Side-chain swaps in a minibinder against a PTS sugar transporter subunit IIB

A tyrosine on one of the target's helices stood out in the binding site, offering both an aromatic ring for packing and a hydroxyl for hydrogen bonding. The target was the PTS sugar transporter subunit IIB from Lachnospiraceae, and the design was a helical minibinder of 93 residues. All structures and outcomes described here were computed from models of the interface, and none was measured.

Target sequence: MLKVMFVCVAGMSTSLLVEKVNEVAKGKGMEIDVFSRAETEARSDLNQADVILLGPQVRYLESSFREGISGMDIKLGVVDMVSYGRMDGAAVLKQIEELIK

Starting binder sequence: SSLAAKTIKDIIEFIKELAELAKDEDNEIAKFQFKEFLESLKAKKKGKDFKGFPFSGDKFPKLIKLIERFIDSKDDDFEEVLEEIEEFLENLQ

Co-folded model of the target and the binder:
Amino acid sequence: MLKVMFVCVAGMSTSLLVEKVNEVAKGKGMEIDVFSRAETEARSDLNQADVILLGPQVRYLESSFREGISGMDIKLGVVDMVSYGRMDGAAVLKQIEELIK
Amino acid sequence: SSLAAKTIKDIIEFIKELAELAKDEDNEIAKFQFKEFLESLKAKKKGKDFKGFPFSGDKFPKLIKLIERFIDSKDDDFEEVLEEIEEFLENLQ
């Protein structure tokens, strides 16, 4: 089971995007579990993820997260703004697939 | 500081990307992204995680005010507000 931690400001939009990504993955028979964390919790829980995705609003955290995962087998990416704004679960899943290649 | 300068650069790049999104697509998506960015900044101020963050003193309320003006702006004046935001961010230490 691939664990994907989505880091952003908690809210209904975040929960909806996470739900849509998980639904698309399930429909494709992929063993992926996307869950969300606010910044502070994400920094405590780095070891719970195989992939970390930053919401576009917290893109400025990328350098510090990349430093924090240094030496760990964790992939890091930033969710595309259009994909996030449109709640496009398939597009975000494609970003995840590209990160794990 | 180099960390503060890198954080400012990343925020300017984020705002410039939002400006392009607003010009090329739907400015409501851009406003939504700015609203969530505001919430992230407000949460960071309340959470006492200001160490190394470039917005201290009166600069943080000024940035908030500028972003609120962008969220409230119409299509025909949002570019002026974005220029003010970019200029404000470039003038930070």

At the start, binder residues Thr7, Asp10, Ile11 and Phe53 lay against target Tyr60, and binder Ser40 hydrogen-bonded to it. Farther along the binder's helix 1, Phe14, Glu17, Leu18 and Leu21 gathered around target Met81. In each round, a script made swaps in the best design so far, called the incumbent.

Round 1 made the swaps D10G and I29M, and the variant came out ahead in the prediction. In helix 1, Asp10 had rested on target Tyr60, whereas glycine only grazed Tyr60 and Arg59. In helix 2, position 29 shifted its contact from target Arg86 to Gly85, and binder Phe32 lost its packing against target Tyr84, Gly85 and Met87. These contacts did not explain the gain. Both swaps were carried forward.

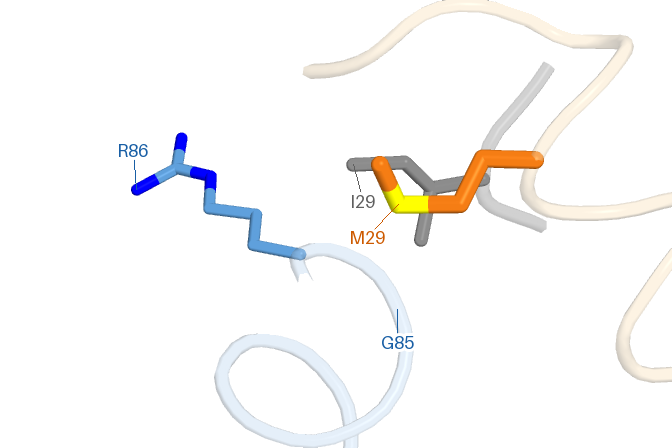
The I29M swap beside target Gly85 and Arg86, with the old side chain in gray, the new one in orange and target residues in blue. These views use one predicted model apiece and draw its polar contacts as dashes; the discussion ignores those that don't recur across predictions.

Round 2, with E25N and Q33Y, finished about level with the incumbent. Loop residue 25 lost its salt bridge to target Arg86. In helix 2, Tyr33 gave up glutamine's hydrogen bond to target Gln57, but lay against Pro56, Met81 and Tyr84 and bonded to the backbone of Met81 and Gly85. Binder Glu13 gained a salt bridge to target Arg59, while binder Glu36 lost its bond to target Tyr84. Gains and losses may have cancelled, and neither swap was kept.

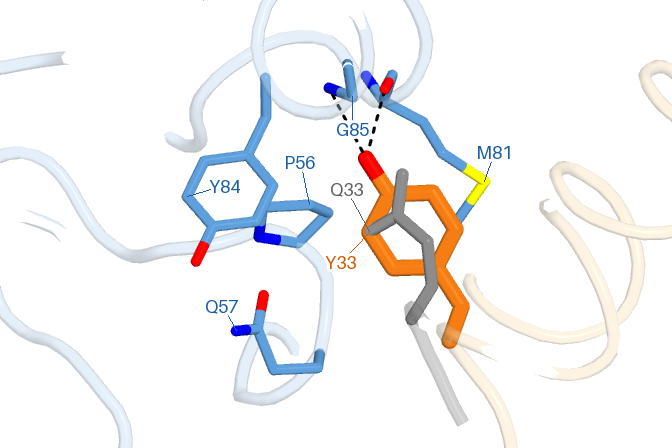
Q33Y with target Pro56, Gln57, Met81, Tyr84 and Gly85.

In round 3, E13D and S40K put the variant far behind in the prediction. Glu13 in helix 1 had only brushed target Arg59, but Ser40 in helix 2 had both bonded to and pressed against target Tyr60. The variant could not be placed reliably on the target, so its contacts were unknown. A long, charged lysine may not have fitted the space serine occupied.

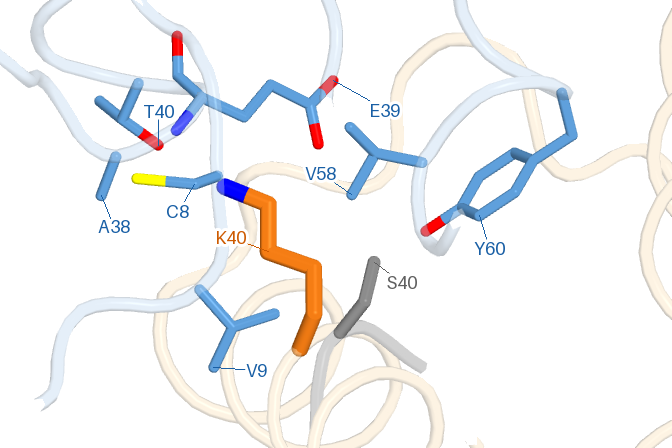
S40K laid onto the incumbent's pose, near target Val9, Glu39, Val58 and Tyr60.

Round 4 combined G10W with E36L and came out far behind, with no dependable model of the complex. Gly10 had sat close to target Arg59 and Tyr60, where tryptophan may have lacked room. Glu36 in helix 2 had hydrogen-bonded to target Gln57 and Tyr84, which a leucine side chain cannot do. Either change could have been responsible.

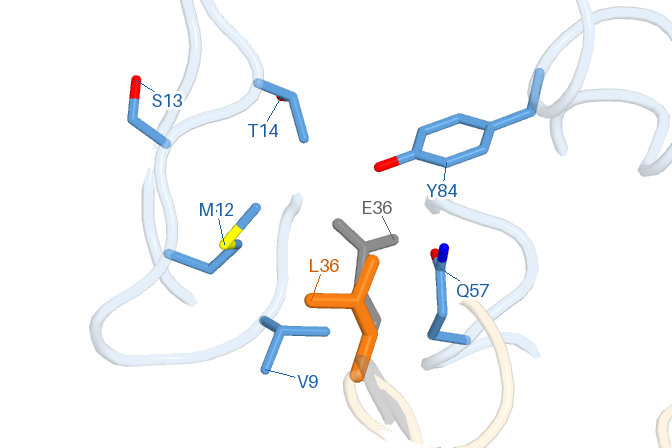
E36L among target Val9, Ser13, Gln57 and Tyr84.

The swaps of round 5, E17Y and S40E, left the design far behind the incumbent. Glu17 had formed a salt bridge with target Arg59 while leaning on Met81, and tyrosine removed the charge for that pairing. Glutamate put a larger, charged group where Ser40 had met target Tyr60. The binding arrangement became uncertain, and the two effects could not be separated.

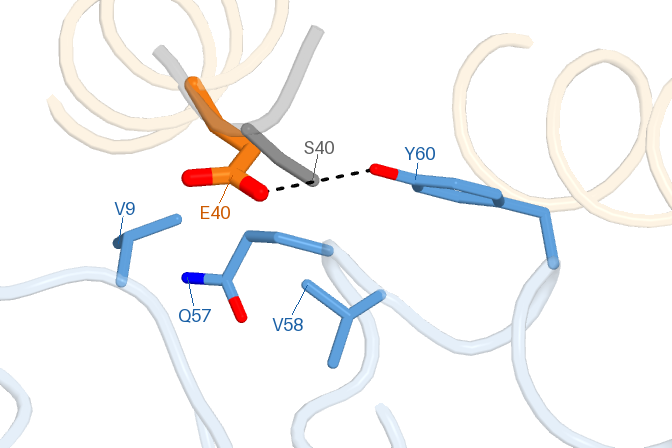
S40E with target Val9, Gln57, Val58 and Tyr60.

Round 6 tried L41F and F53M, which came out behind in the prediction. Leu41 in helix 2 and Phe53 in a loop had both packed against target Tyr60. Afterwards Phe41 scarcely reached it, Met53 had no lasting target contact, and binder Ser40 lost its packing there too. Both replacements were hydrophobic, so the loss probably reflected a poorer fit around the tyrosine.

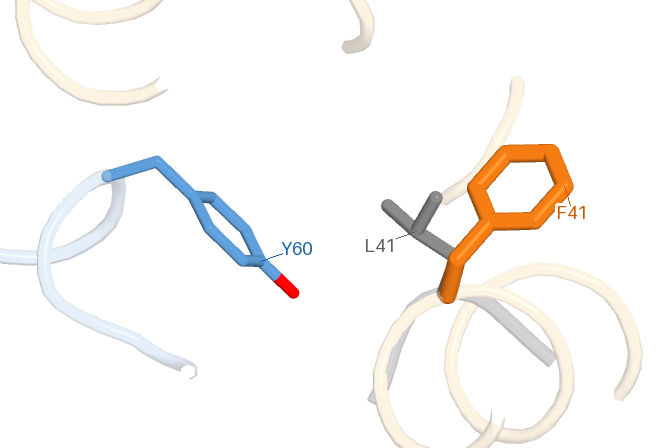
L41F next to target Tyr60.

With E36D and L41R, round 7 fell far behind and yielded no trustworthy pose. Aspartate kept the charge of Glu36 but was one carbon shorter, perhaps too short to bond with target Gln57 and Tyr84. Arginine brought a charge to the spot where Leu41 had made nonpolar contact with target Tyr60, an equally plausible cause.

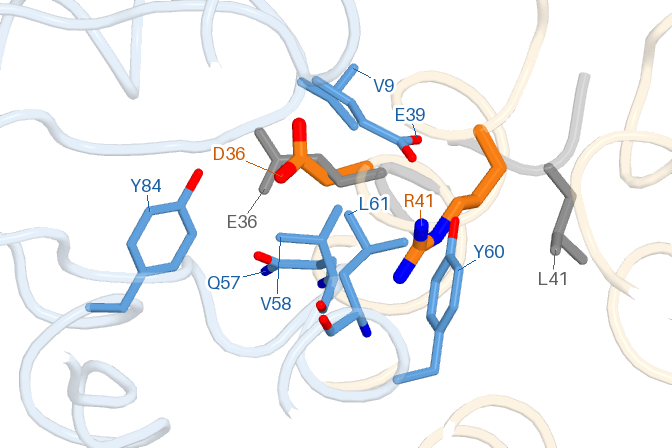
E36D and L41R laid onto the incumbent's pose, near target Gln57, Tyr60 and Tyr84.

Round 8 introduced G10F and F32H, and the prediction placed the variant far behind. Phe32 in helix 2 had touched target Ser13, and histidine made that position more polar. No new contacts could be assigned with confidence. As in round 4, a large ring had replaced Gly10, which suggested crowding near target Arg59 and Tyr60 without establishing it.

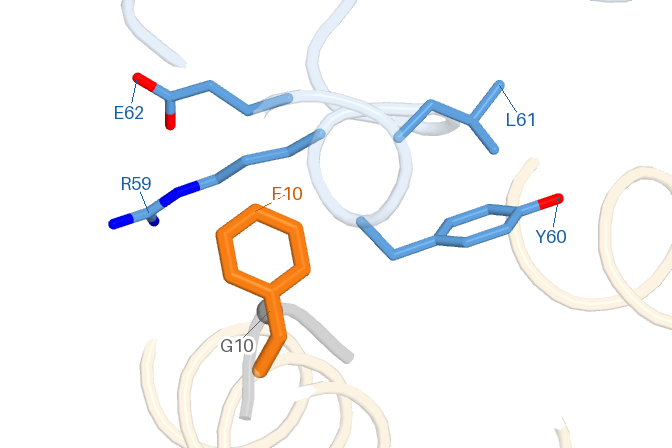
G10F beside target Arg59, Tyr60, Leu61 and Glu62.

In round 9, the pair L18K and L21E came out far behind. Both helix 1 leucines had lain against target Met81, whose nonpolar side chain suits hydrocarbon neighbors. Replacing them with charged residues probably spoiled this hydrophobic patch, although the model was too uncertain to show how.

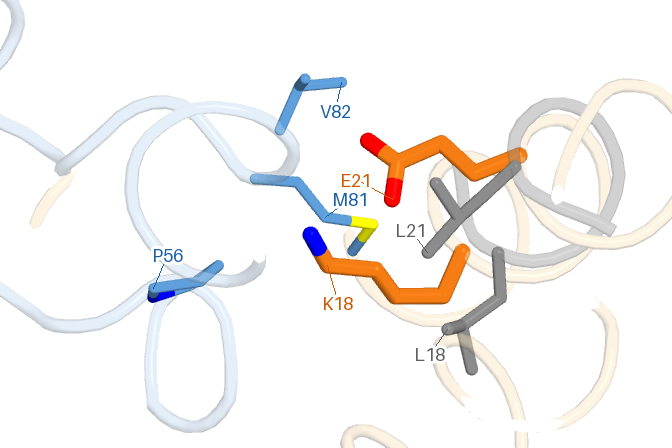
L18K and L21E laid onto the incumbent's pose, with target Pro56, Met81 and Val82.

Round 10 paired I11Y with L21A and ended far behind in the prediction, without a credible placement. In helix 1, Ile11 had packed against target Tyr60 and Leu21 against target Met81. Tyrosine may have been too bulky for the first contact, or alanine too small to maintain the second.

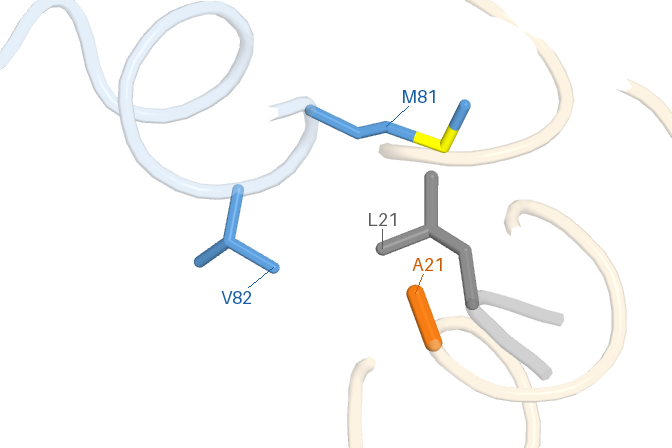
L21A near target Met81 and Val82.

Q33R and S40I followed in round 11, and this variant also came out far behind. Gln33 had hydrogen-bonded to target Gln57 and the backbone of Met81. An arginine there may have been unwelcome near the positive target Arg86, while isoleucine removed the hydroxyl of Ser40 and added bulk beside target Tyr60. No reliable pose was available to check either reading.

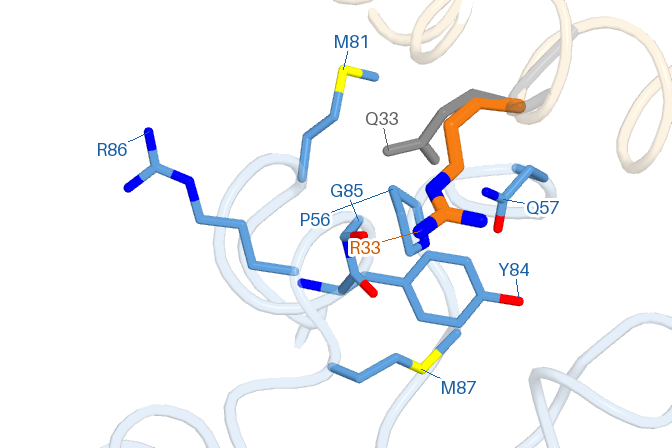
Q33R laid onto the incumbent's pose, among target Gln57, Met81, Tyr84 and Arg86.

Round 12 made E17D and L41M and drew roughly even, so the incumbent stayed. Asp17 preserved the salt bridge to target Arg59 and the contact with Met81. Met41 lay against target Tyr60 as leucine had, although binder Ser40 lost its packing there. Both positions appeared to accept a change of length when charge or aliphatic character was retained.

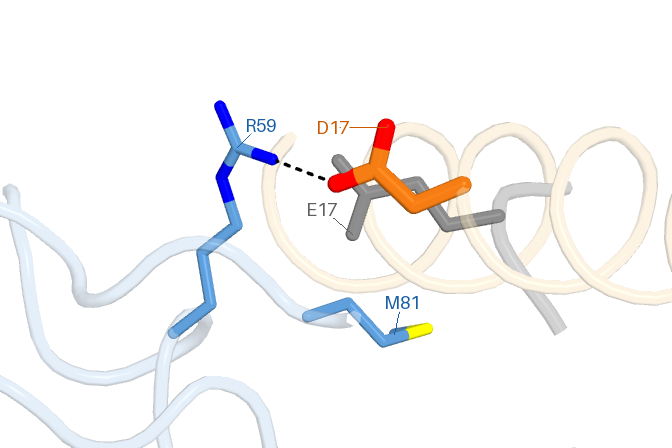
E17D with target Arg59 and Met81.

In round 13, L3K and E36S sent the design far behind in the prediction and left its position on the target unresolved. Leu3, near the start of helix 1, had rested on target Ser63 and Ser64. Serine at position 36 was probably too short to reach target Gln57 and Tyr84. That reading agreed with rounds 4 and 7, though Glu36 was never changed alone.

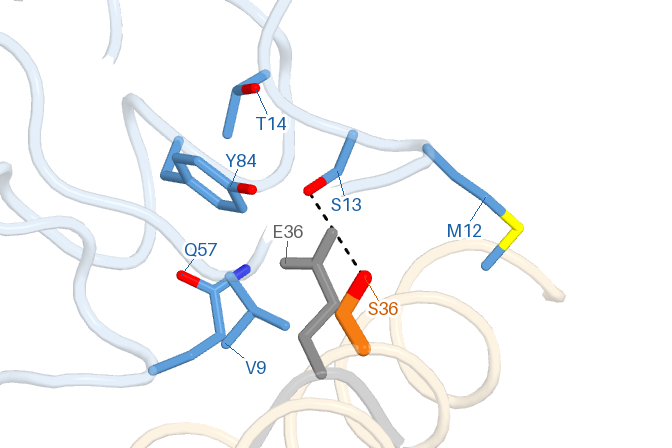
E36S near target Ser13, Gln57 and Tyr84.

Round 14 brought Q33L and E39M, and the variant came out ahead. Leu33 traded glutamine's hydrogen bonds to target Gln57 and the Met81 backbone for packing against Met81 and Tyr84. Also in helix 2, binder residue 39 touched target Val9 both before and after, but now without a charge. Matching nonpolar side chains to nonpolar surfaces may have outweighed the loss of the salt bridge between binder Glu25 and target Arg86. Both swaps entered the incumbent.

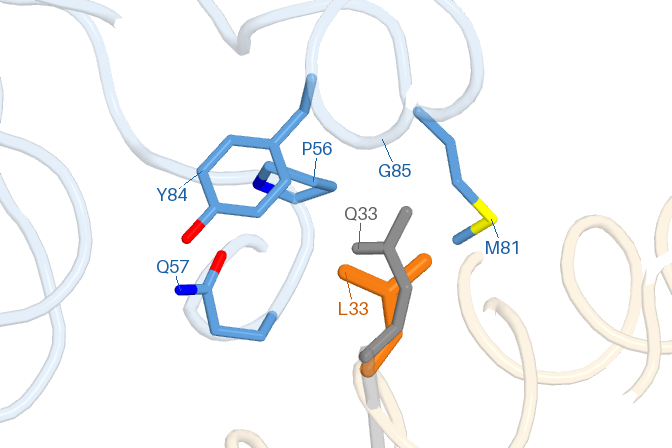
Q33L with target Pro56, Gln57, Met81, Tyr84 and Gly85.

The round 15 swaps, I11M and F78Q, moved the design ahead in the prediction and were kept. Met11 lay against target Tyr60 as isoleucine had, and its flexible, unbranched chain may have fitted the ring better. Position 78 in helix 4 had no persistent target contact in either form, and binder Lys44 lost its packing against target Tyr60. The contacts alone did not account for the gain.

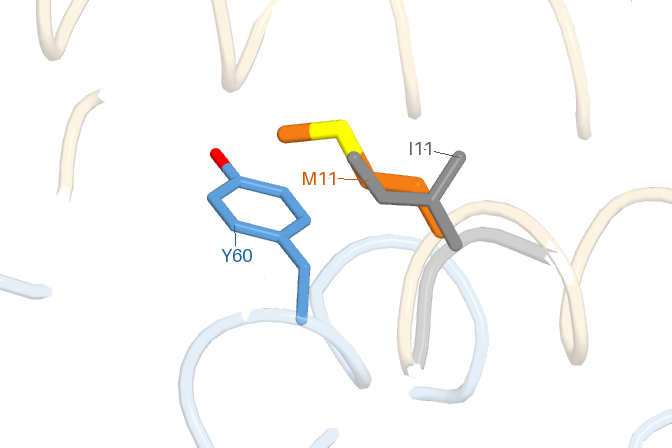
I11M beside target Tyr60.

Round 16 tested D26E and I67A, which came out ahead and became part of the incumbent. Loop residue Asp26 had made no regular contact with the target, whereas the longer glutamate formed a salt bridge with target Arg86. Position 67 in helix 3 stayed out of the interface. Binder Lys44 regained its packing against target Tyr60, and a backbone hydrogen bond between binder Ser40 and that tyrosine disappeared. The new salt bridge was a likely contributor, though it was not tested alone.

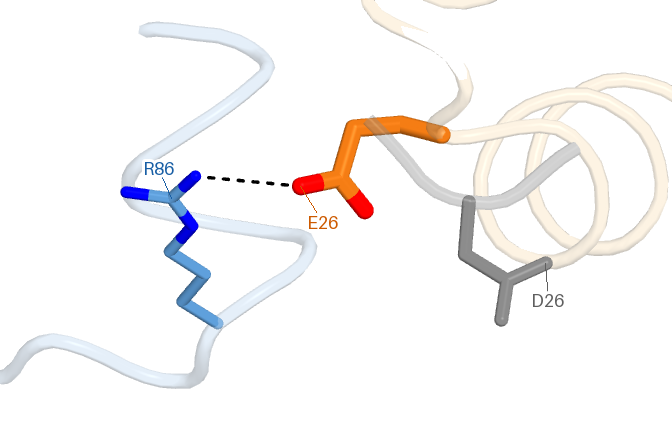
D26E with target Arg86.

In round 17, the variant carrying S40A and K51P fell behind. Alanine lost serine's hydrogen bond and packing with target Tyr60 and only skimmed Val9, Val58 and Tyr60. Proline in the loop gave up lysine's faint contact with target Glu67, and binder Lys44 came away from target Tyr60. Small size alone seemed insufficient at position 40, although proline could also have disturbed the loop.

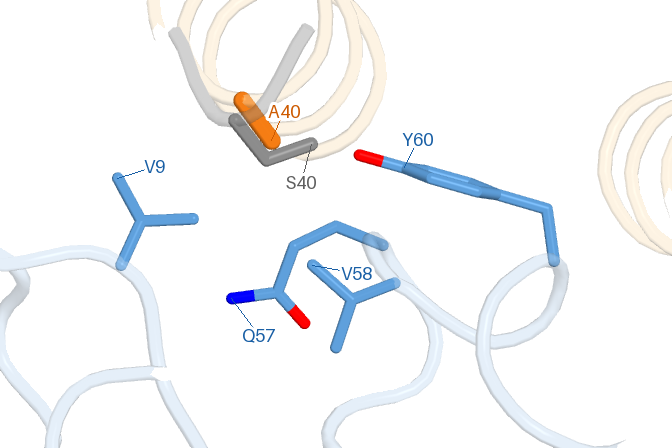
S40A among target Val9, Gln57, Val58 and Tyr60.

Round 18, with K6E and I8L, came out about level in the prediction and was not adopted. In helix 1, residue 6 leaned on target Ser63 with either charge, and residue 8 had no stable target contact in either form. Binder Lys44 lost its packing against target Tyr60 with no evident net cost.

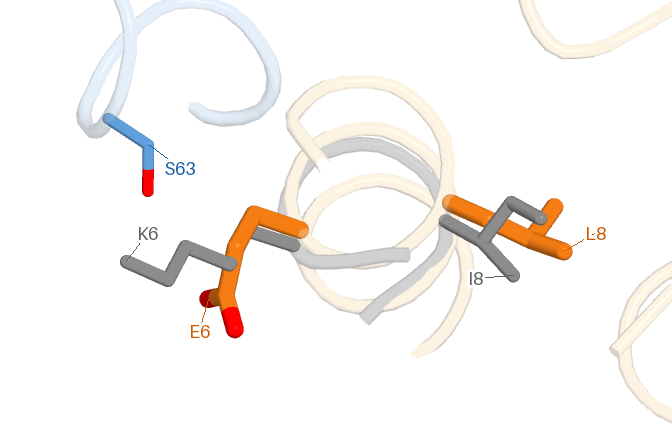
K6E and I8L with target Ser63.

K16E and E68Q, in round 19, left the prediction essentially unchanged, and the incumbent stood. Neither position 16 in helix 1 nor position 68 in helix 3 engaged the target steadily before or after, which probably explained why their charges mattered little.

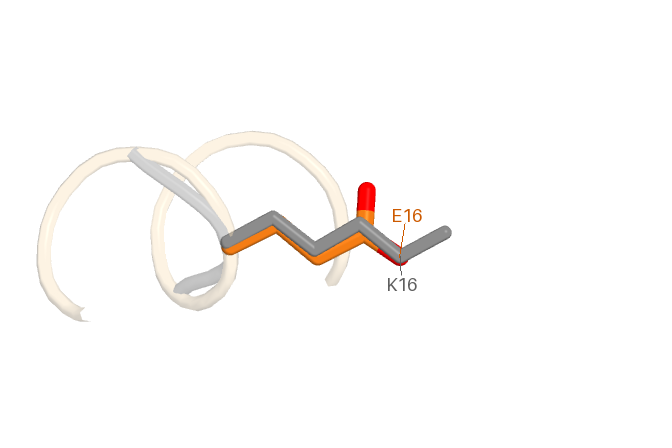
K16E, with no target residue close enough to be drawn.

The best design overall was the incumbent from round 16, which carried D10G, I11M, D26E, I29M, Q33L, E39M, I67A and F78Q. It came out far ahead of the starting design in the prediction, and its interface was modelled with confidence.

Final binder sequence: SSLAAKTIKGMIEFIKELAELAKDEENEMAKFLFKEFLMSLKAKKKGKDFKGFPFSGDKFPKLIKLAERFIDSKDDDQEEVLEEIEEFLENLQ

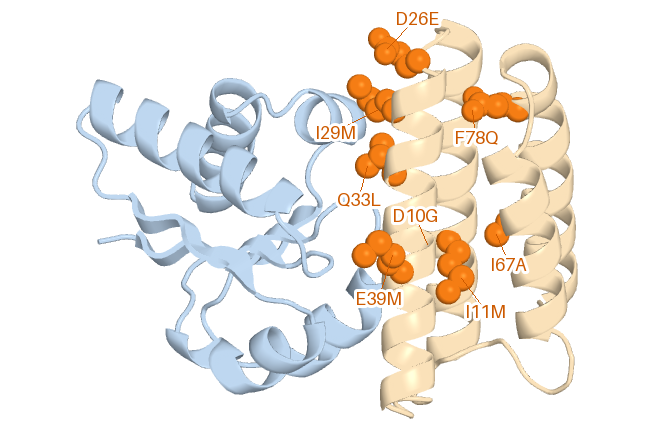
The whole final complex, with the target in pale blue, the binder in pale orange and the side chains that differ from the start as orange spheres.

Taken together, the predictions favored a binder that enclosed target Tyr60 and Met81 in largely nonpolar packing. Binder Thr7, Met11, Phe37, Leu41 and Lys44 surrounded the tyrosine, with a small hydroxyl-bearing Ser40 bonded to it and glycine nearby at position 10. Binder Phe14, Leu18, Leu21 and Leu33 covered the methionine, while binder Met29 and Met39 extended the packing to target Gly85 and Val9, respectively. The favored polar contacts came from a full-length glutamate at binder position 36, hydrogen-bonded to target Ser13, Gln57 and Tyr84, and from acidic side chains facing the target's arginines. Binder Glu13 and either glutamate or aspartate at position 17 paired with target Arg59, and binder Glu26 with target Arg86.

The predictions disfavored designs with aromatic rings at binder positions 10, 11, 17 or 41, charges in place of Leu18, Leu21 or Leu41, alanine at 21, arginine at 33, or any tested replacement of Glu36 or Ser40. Because the swaps always came in pairs, these preferences remained inferences. They were best supported at positions 36 and 40, where several chemically different replacements all accompanied a setback.